# Tuning a minibinder against LptC, one swap at a time

The target is LptC, the periplasmic protein of the LPS export ABC transporter, from Sphingobacteriaceae.

Target sequence: MGLTIAVAACSFLSSCENDLKEVEKVAAKGQSAQVDKSIGVEVIYSDSAVVKAKVLTPVLNYYKTVTPYYEMPKGTTVIFFDQNQKESSRITSDYAIMHEKSRIVEMRKNVVGTSVKGDVFKSDELIWDPKRPYPIYSTKLVTVTQPNGNVIFGNGFSSDENFKHWELSDATGNFPSNSGLIE

Starting minibinder: MSPIEQLRELLEDKRSGKINAKIKIRPYEDGAIVEVKVIEDVDEDGNDTIKEVYTFDLDEEEFQEFVELLQ

Folding the sequences together gives this model.
């Protein structure tokens, strides 16, 4: 009885009754999280009926745990749109996690961002946090390749969603081991 | 000394280990703003103690030269 119901105290509000029942089911099934698997998913982000972004993934797993999250084990494509509904940028990755409550998307493995100017941003990880003034960031190495052939590297990156205004912190032109800087 | 010559010297000093510095690059117009923070030490909380900060507003030609220096 008490094994799963601690979160059910959150049944405090009727607006959450479906979510609370789902949490209770997962907890009642013991130590393993239940996975809801969806195929060929498109998630649309809008503001005032204007589409701002689309998240596309071939596989979406939903883990209804105490801290619910989505997993995209086969990768994702995130497409951003300008005010004219034209693609302004996109990010692809081989893996992603999307947090349900914070709405942060962590893109991992072969992450590639592209802008309409032709700048290409490569990293092992880019994070999309819509609540930040510069929503795209990374603390990993980011490589920027510009259309003129420039290649710039940095261990710190932030950008708007369009990759129009970005910044590399701790820039380097060479990949020394940096093993002493691994946290 | 020209801005790009100053920046070249700072980069050489960083690469040789004479200074500890972090370089920030932000594209701006057709060039970039490049900031070099020379770090004296890292305090007990892991924060950098800054000795000097240099800021360079590079035009397109200067930025291309700087990127070549980085390579």
């Amino acid at each position: 009885m008490g094994l799963t119901i601690a979160v059910a105290a959150c049944s405090f509000l009727s607006s959450c009754e479906n979510d609370l029942k789902e949490v209770e089911k997962v907890a009642a099934k013991g130590q393993s999280a239940q996975v809801d698997k969806s195929i060929g998913v498109e998630v649309i982000y809008s503001d005032s009926a204007v589409v701002k972004a689309k998240v596309l993934t071939p596989v979406l797993n939903y883990y209804k745990t105490v801290t619910p999250y989505y997993e995209m084990p086969k990768g994702t494509t995130v497409i951003f749109f300008d005010q004219n509904q034209k693609e302004s940028s996109r990010i692809t990755s081989d893996y992603a996690i999307m947090h349900e409550k914070s709405r942060i998307v962590e893109m991992r493995k072969n992450v590639v961002g592209t802008s309409v100017k032709g700048d290409v941003f490569k990293s092992d990880e880019l994070i999309w946090d819509p609540k930040r003034p510069y929503p795209i960031y990374s603390t990993k190495l980011v490589t920027v390749t510009q259309p003129n052939g420039n290649v710039i590297f940095g261990n710190g990156f932030s950008s708007d969603e369009n990759f129009k205004h970005w910044e590399l912190s701790d820039a380097t032109g060479n990949f020394p081991s940096n093993s002493g800087l691994i946290e | 000394m020209s801005p790009i010559e100053q920046l070249r010297e700072l980069l050489e000093d960083k690469r040789s280990g004479k200074i500890n510095a972090k370089i920030k690059i932000r594209p701006y117009e057709d060039g970039a703003i490049v900031e070099v923070k020379v770090i004296e030490d890292v305090d007990e909380d892991g924060n950098d103690t800054i000795k000097e900060v240099y800021t360079f507003d590079l035009d397109e030609e200067e930025f291309q030269e700087f990127v070549e220096l980085l390579q």

Every structure and effect on binding described here comes from computer prediction, not from a laboratory experiment.

## The binder's tail and first strand

Is Q71R, at the very end of the binder, harmful or helpful to the complex? Neither: it is predicted to be roughly neutral. Gln71 hydrogen bonds to the backbone of the target's Val151, whereas the longer arginine only grazes the target's Gly149 and Gly173. Meanwhile, the binder's Phe63 settles against the target's Ile152, which may offset the lost bond. The starting sequence remains our working design.

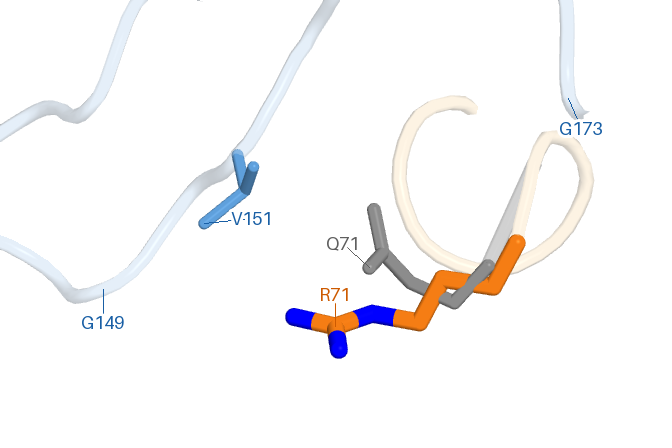
Q71R near the target's Gly149, Val151 and Gly173, with the old side chain in gray, the new one in orange and target residues in blue. Dashes in these pictures mark polar contacts in a single prediction; a bond that most other predictions lack is treated as absent in the text.

Does I23V, in the binder's first strand, improve binding, or is it a liability? It improves predicted binding. Ile23 makes backbone hydrogen bonds with the target's loop residues Asp170 and Ala171, and rests against Ala171. Valine, one carbon smaller, keeps only the backbone link to Ala171, and the binder shifts on the target. The new placement may be more favorable, but the contacts alone don't explain the gain. Val23 goes into the working design.

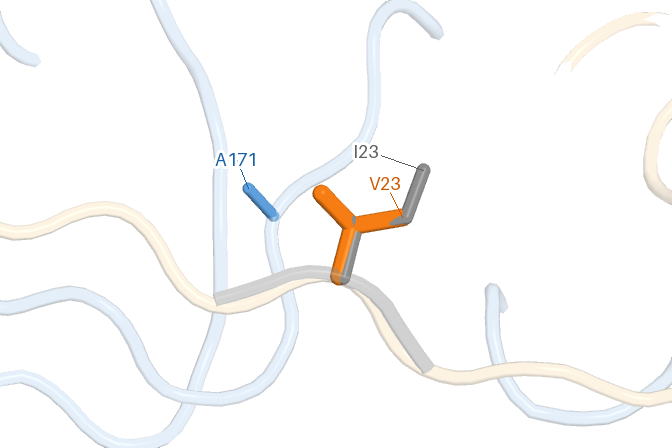
I23V beside the target's Ala171.

What is the net effect of I25R, two residues along the same strand? A large loss in predicted binding. Ile25 pairs its backbone with the target's Leu168 and leans on the target's Ala171. With arginine there, the binder can no longer be placed reliably on the target, so there are no new contacts to interpret. A long, charged side chain is probably a poor match for this nonpolar spot. Ile25 stays.

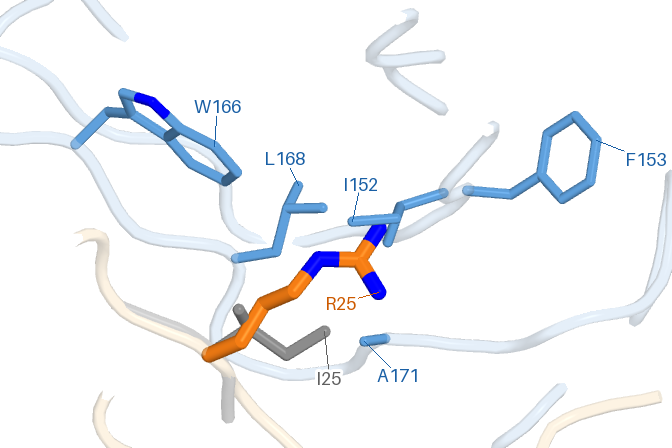
I25R laid onto the earlier design's pose, with the target's Ile152, Phe153, Trp166, Leu168 and Ala171.

## The helices

Does K14T, in the binder's first helix, reduce affinity for the target? Yes, the modelled affinity falls. Lys14 has no consistent partner on the target, while in the mutant both Thr14 and its neighbor Arg15 lie against the target's Phe175. The binder also shifts, and its Val23 picks up a backbone bond to the target's Asp170. These added contacts don't account for a loss, though the shift may carry a cost. The working design keeps Lys14.

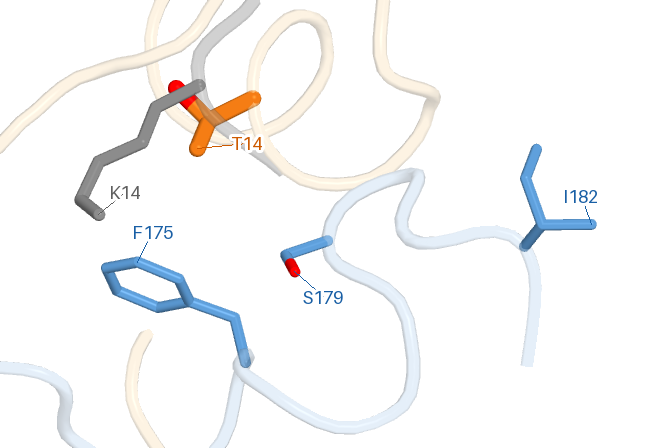
K14T with the target's Phe175, Ser179 and Ile182.

Can you tell whether F63Y, in the second helix, improves affinity? Yes, predicted affinity improves. Phe63 sits against the target's Ile152, while tyrosine lies against the target's Gln146 and hydrogen bonds to it. The added hydroxyl plausibly suits the ring to this polar neighbor. Elsewhere, the binder's Val23 gains the backbone bond to the target's Asp170, and its Lys24 loses touch with the target's Ser169. Tyr63 is carried forward.

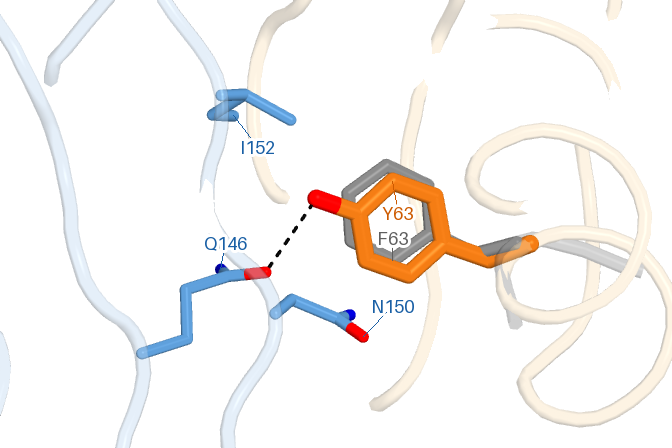
F63Y with the target's Gln146, Asn150 and Ile152.

## The paired strand and the second helix

Is P27A, farther along the first strand, harmful or helpful? Helpful, according to the prediction. Pro27 rests on the target's Trp166, but proline has no backbone NH to donate to a hydrogen bond. Alanine has one, and it keeps the contact while adding a backbone bond to Trp166, extending the pairing between the two proteins' strands.

The neighbors join in: the binder's Ile25, Tyr28 and Glu29 now meet the target's Trp166, His165 and Lys164, respectively. In exchange, the binder gives up Lys22's packing against Asp170, Lys24's salt bridge to Glu167 and Tyr63's hydrogen bond to Gln146. The longer pairing appears to be worth more than those side-chain contacts. Ala27 joins Val23 and Tyr63 in the working design.

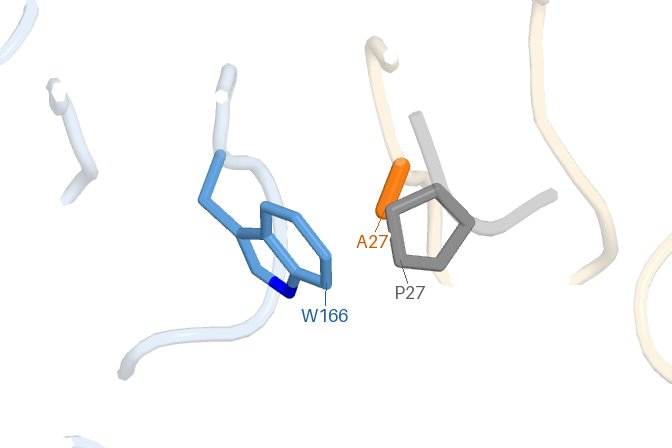
P27A beside the target's Trp166.

Does E68V, in the second helix, improve binding, or is it a liability? Neither, as its computed effect is neutral. Glutamate and valine both merely brush the target's Asn150, so the position probably has little say in binding. The mutant restores Lys24's salt bridge and brings the binder's Val67 and Leu70 against the target's Gln146 and Thr172, respectively, with no clear benefit. Glu68 stays.

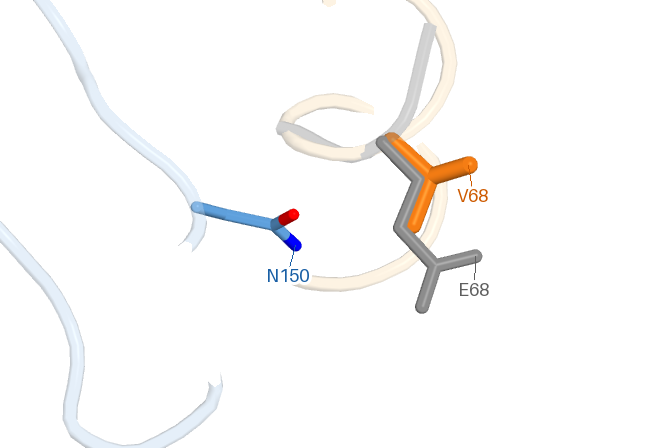
E68V near the target's Asn150.

What is the net effect of V23I, which returns the original residue to the first strand? No net change in predicted binding. In this background, both residues make backbone bonds with the target's Asp170 and Ala171, and both nestle against Ala171. Valine's earlier advantage therefore seems to depend on context, and may have faded with the swaps at binder positions 63 and 27. The working design retains Val23.

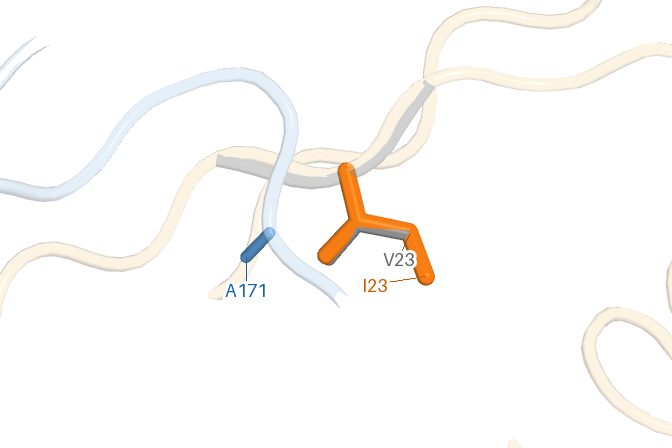
V23I beside the target's Ala171.

Does V67I, in the second helix, reduce affinity? No, it is expected to leave it as is. Valine and isoleucine both lie against the target's Asn150 and Ile152. There seems to be room for the extra carbon, but it finds no new partner, and Val67 remains.

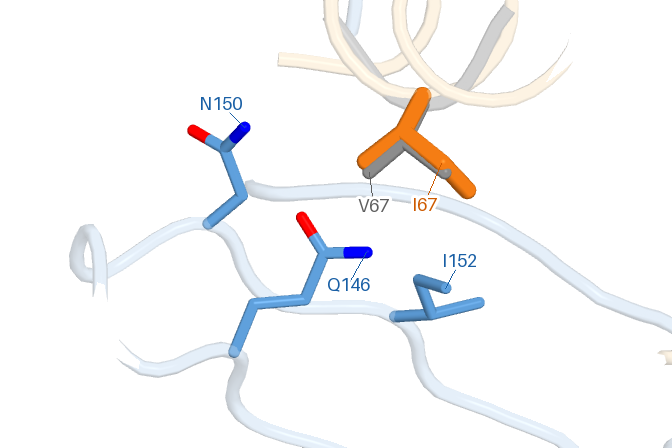
V67I with the target's Gln146, Asn150 and Ile152.

## The first strand and the loop beyond it

Would you say E29D, in the loop after the first strand, improves affinity? No, predicted affinity holds steady. Glu29 lies along the target's Lys164, forms a salt bridge with it, and makes a backbone hydrogen bond to the target's Lys117. Aspartate has the same charge but less reach, and keeps only the packing against Lys164. The two polar links appear to add little, perhaps because water competes for them. The swap is not kept.

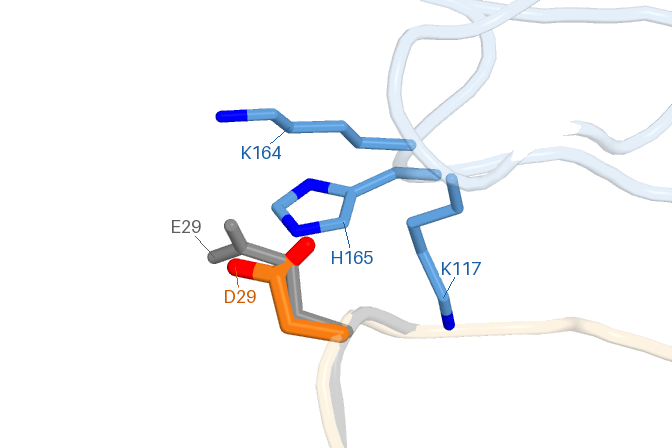
E29D with the target's Lys117, Lys164 and His165.

Is I25H, back in the first strand, harmful or helpful? Harmful, and by a wide margin in the prediction. Ile25 now sits among the target's Ile152, Trp166 and Ala171, a hydrophobic cluster. Histidine keeps the backbone bond to the target's Leu168 and still touches Ile152 and Trp166, but loses Ala171.

The binder's Val23 also stops packing against Ala171, and its Gln64 loses a hydrogen bond to the target's Gln146, although Lys24's salt bridge returns. As with arginine, the likely trouble is a polar group placed in greasy surroundings. The working design keeps Ile25.

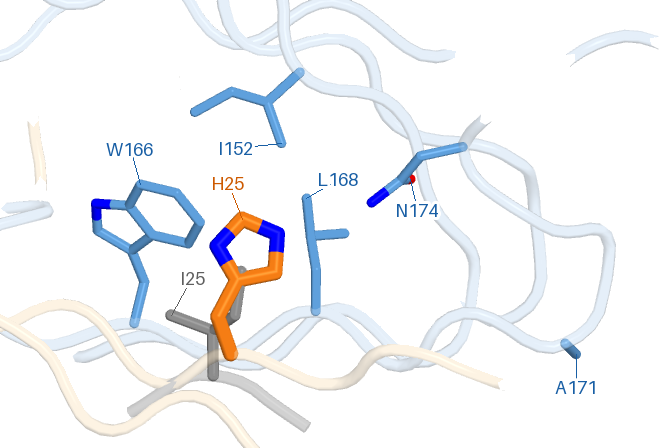
I25H among the target's Ile152, Trp166, Leu168, Ala171 and Asn174.

Does the loop swap E29V improve binding, or is it a liability? Neither, since the mutant is modelled to bind about as well. Valine keeps the backbone bond to the target's Lys117 and the packing against its Lys164, but cannot form a salt bridge. The binder's Lys24 regains its own bridge, which could compensate. Still, taken with the aspartate mutant, this suggests that the bridge at position 29 is dispensable. Glu29 stays.

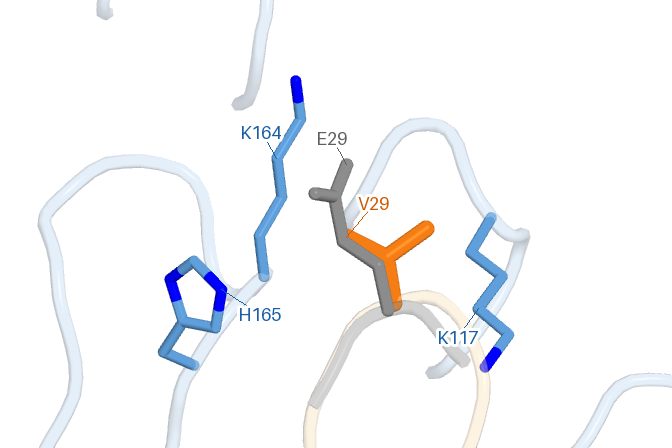
E29V with the target's Lys117, Lys164 and His165.

What is the net effect of K24Y, in the first strand? Essentially none on computed binding. Lys24 lies across the target's Glu167 and Ser169. Tyrosine touches only Ser169, while the binder's Lys22 settles back against the target's Asp170. Side chains alternate sides along a strand, so position 24 should face away from the cluster around Ile25, which may explain its tolerance. Lys24 is retained.

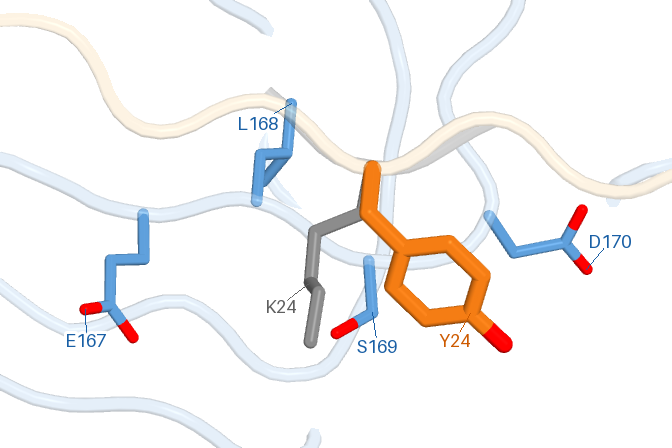
K24Y with the target's Glu167, Leu168, Ser169 and Asp170.

## Side chains across the helix and strand

Does V67M, in the second helix, reduce affinity? No, predicted affinity stays about where it is. The longer, more flexible methionine trades the target's Asn150 for Gln146 and still reaches its Ile152, while the binder's Ile25 loses contact with Ile152. Valine, isoleucine and methionine all touch that residue and fare alike, so the exact shape of this nonpolar side chain seems unimportant. Val67 stays.

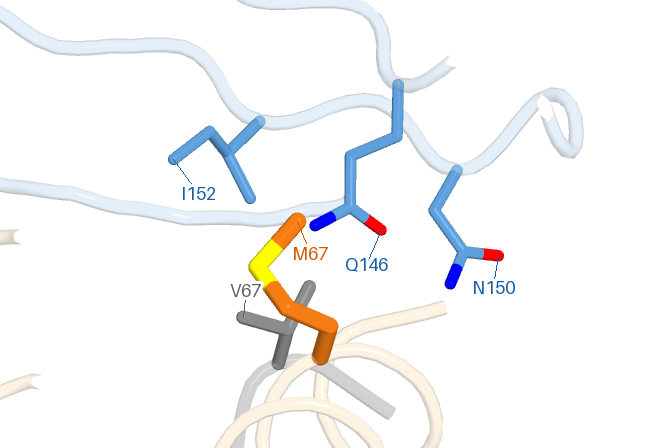
V67M with the target's Gln146, Asn150 and Ile152.

Can you tell whether K22R, early in the first strand, improves affinity? No, the modelled affinity is steady. The target's Asp170 looks like a natural partner for a positive charge, but lysine only skims it, and arginine does the same. Neither forms a salt bridge, and the working design keeps Lys22.

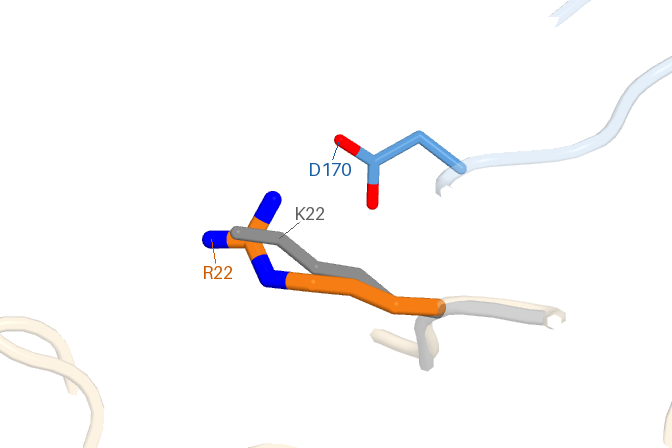
K22R near the target's Asp170.

Is I25F, which puts an aromatic ring on the first strand, harmful or helpful? It is predicted to be harmful, though less so than arginine or histidine. Phenylalanine preserves the backbone bond to the target's Leu168 and the contacts with its Ile152, Trp166 and Ala171, and even adds packing against Leu168. The contacts don't reveal what is lost. One reading is that staying nonpolar limits the damage, while a broad, flat ring fits less well than branched isoleucine. Ile25 remains.

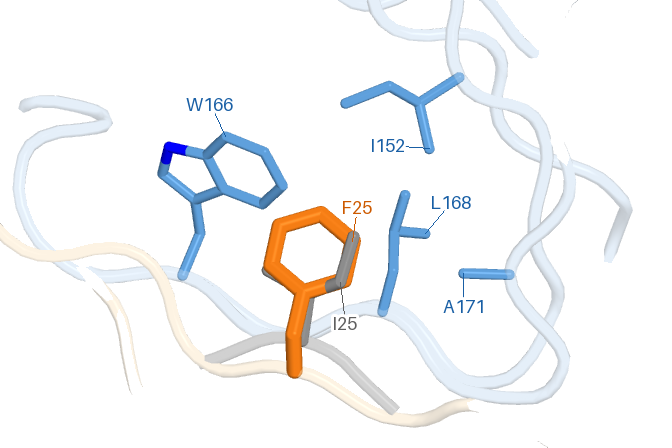
I25F among the target's Ile152, Trp166, Leu168 and Ala171.

Does Q64E, in the second helix, improve binding, or is it a liability? Neither: the prediction is neutral. Gln64 hydrogen bonds to the target's Gln146, whereas the similarly sized but charged glutamate makes no lasting contact with the target. That bond apparently contributes little by itself. Gln64 stays.

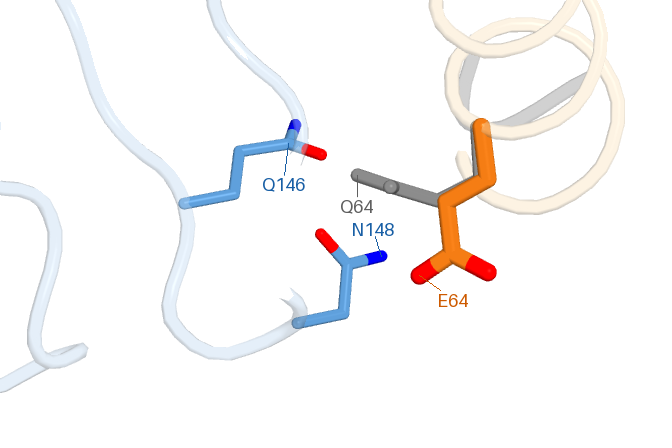
Q64E with the target's Gln146 and Asn148.

## The whole interface

The best design overall carries I23V, F63Y and P27A. It is predicted to bind far better than the start, and its interface is modelled with confidence.

Final sequence: MSPIEQLRELLEDKRSGKINAKVKIRAYEDGAIVEVKVIEDVDEDGNDTIKEVYTFDLDEEEYQEFVELLQ

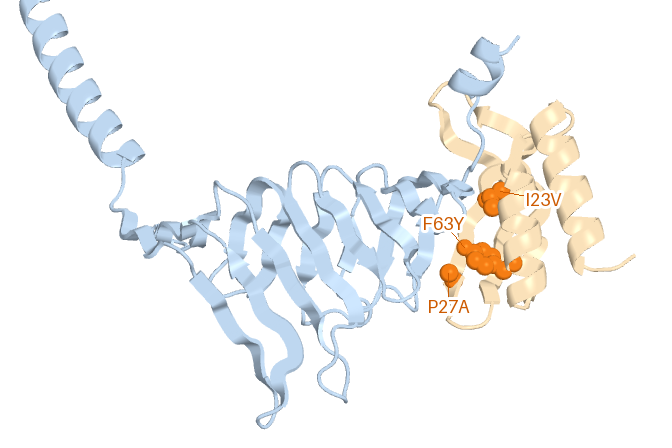
The final complex, with the target in pale blue, the binder in pale orange and the side chains that differ from the start as orange spheres.

The predictions favor a binder that lays a strand alongside LptC, with binder positions 23, 25 and 27 making backbone hydrogen bonds to the target's Asp170, Ala171, Leu168 and Trp166. Position 25 is the most demanding of those tried, and does best with isoleucine tucked among the target's Ile152, Trp166 and Ala171. Position 27 prefers alanine, with its free backbone NH, to proline. Position 23 takes valine or, once the other two swaps are present, isoleucine.

On the binder's second helix, the predictions place nonpolar side chains over the target's Ile152: leucine at 70, and valine, isoleucine or methionine at 67. Tyrosine is favored over phenylalanine at 63 in the background where they are compared, although its hydrogen bond does not survive into the final design. Binder positions 22, 24, 29, 64, 68 and 71 tolerate the swaps tried, and individual salt bridges seem to matter little.

What the predictions discourage is threonine in place of the binder's Lys14, a proline that interrupts the strand pairing, a bulky ring at position 25 and, above all, a polar or charged side chain at that same hydrophobic spot.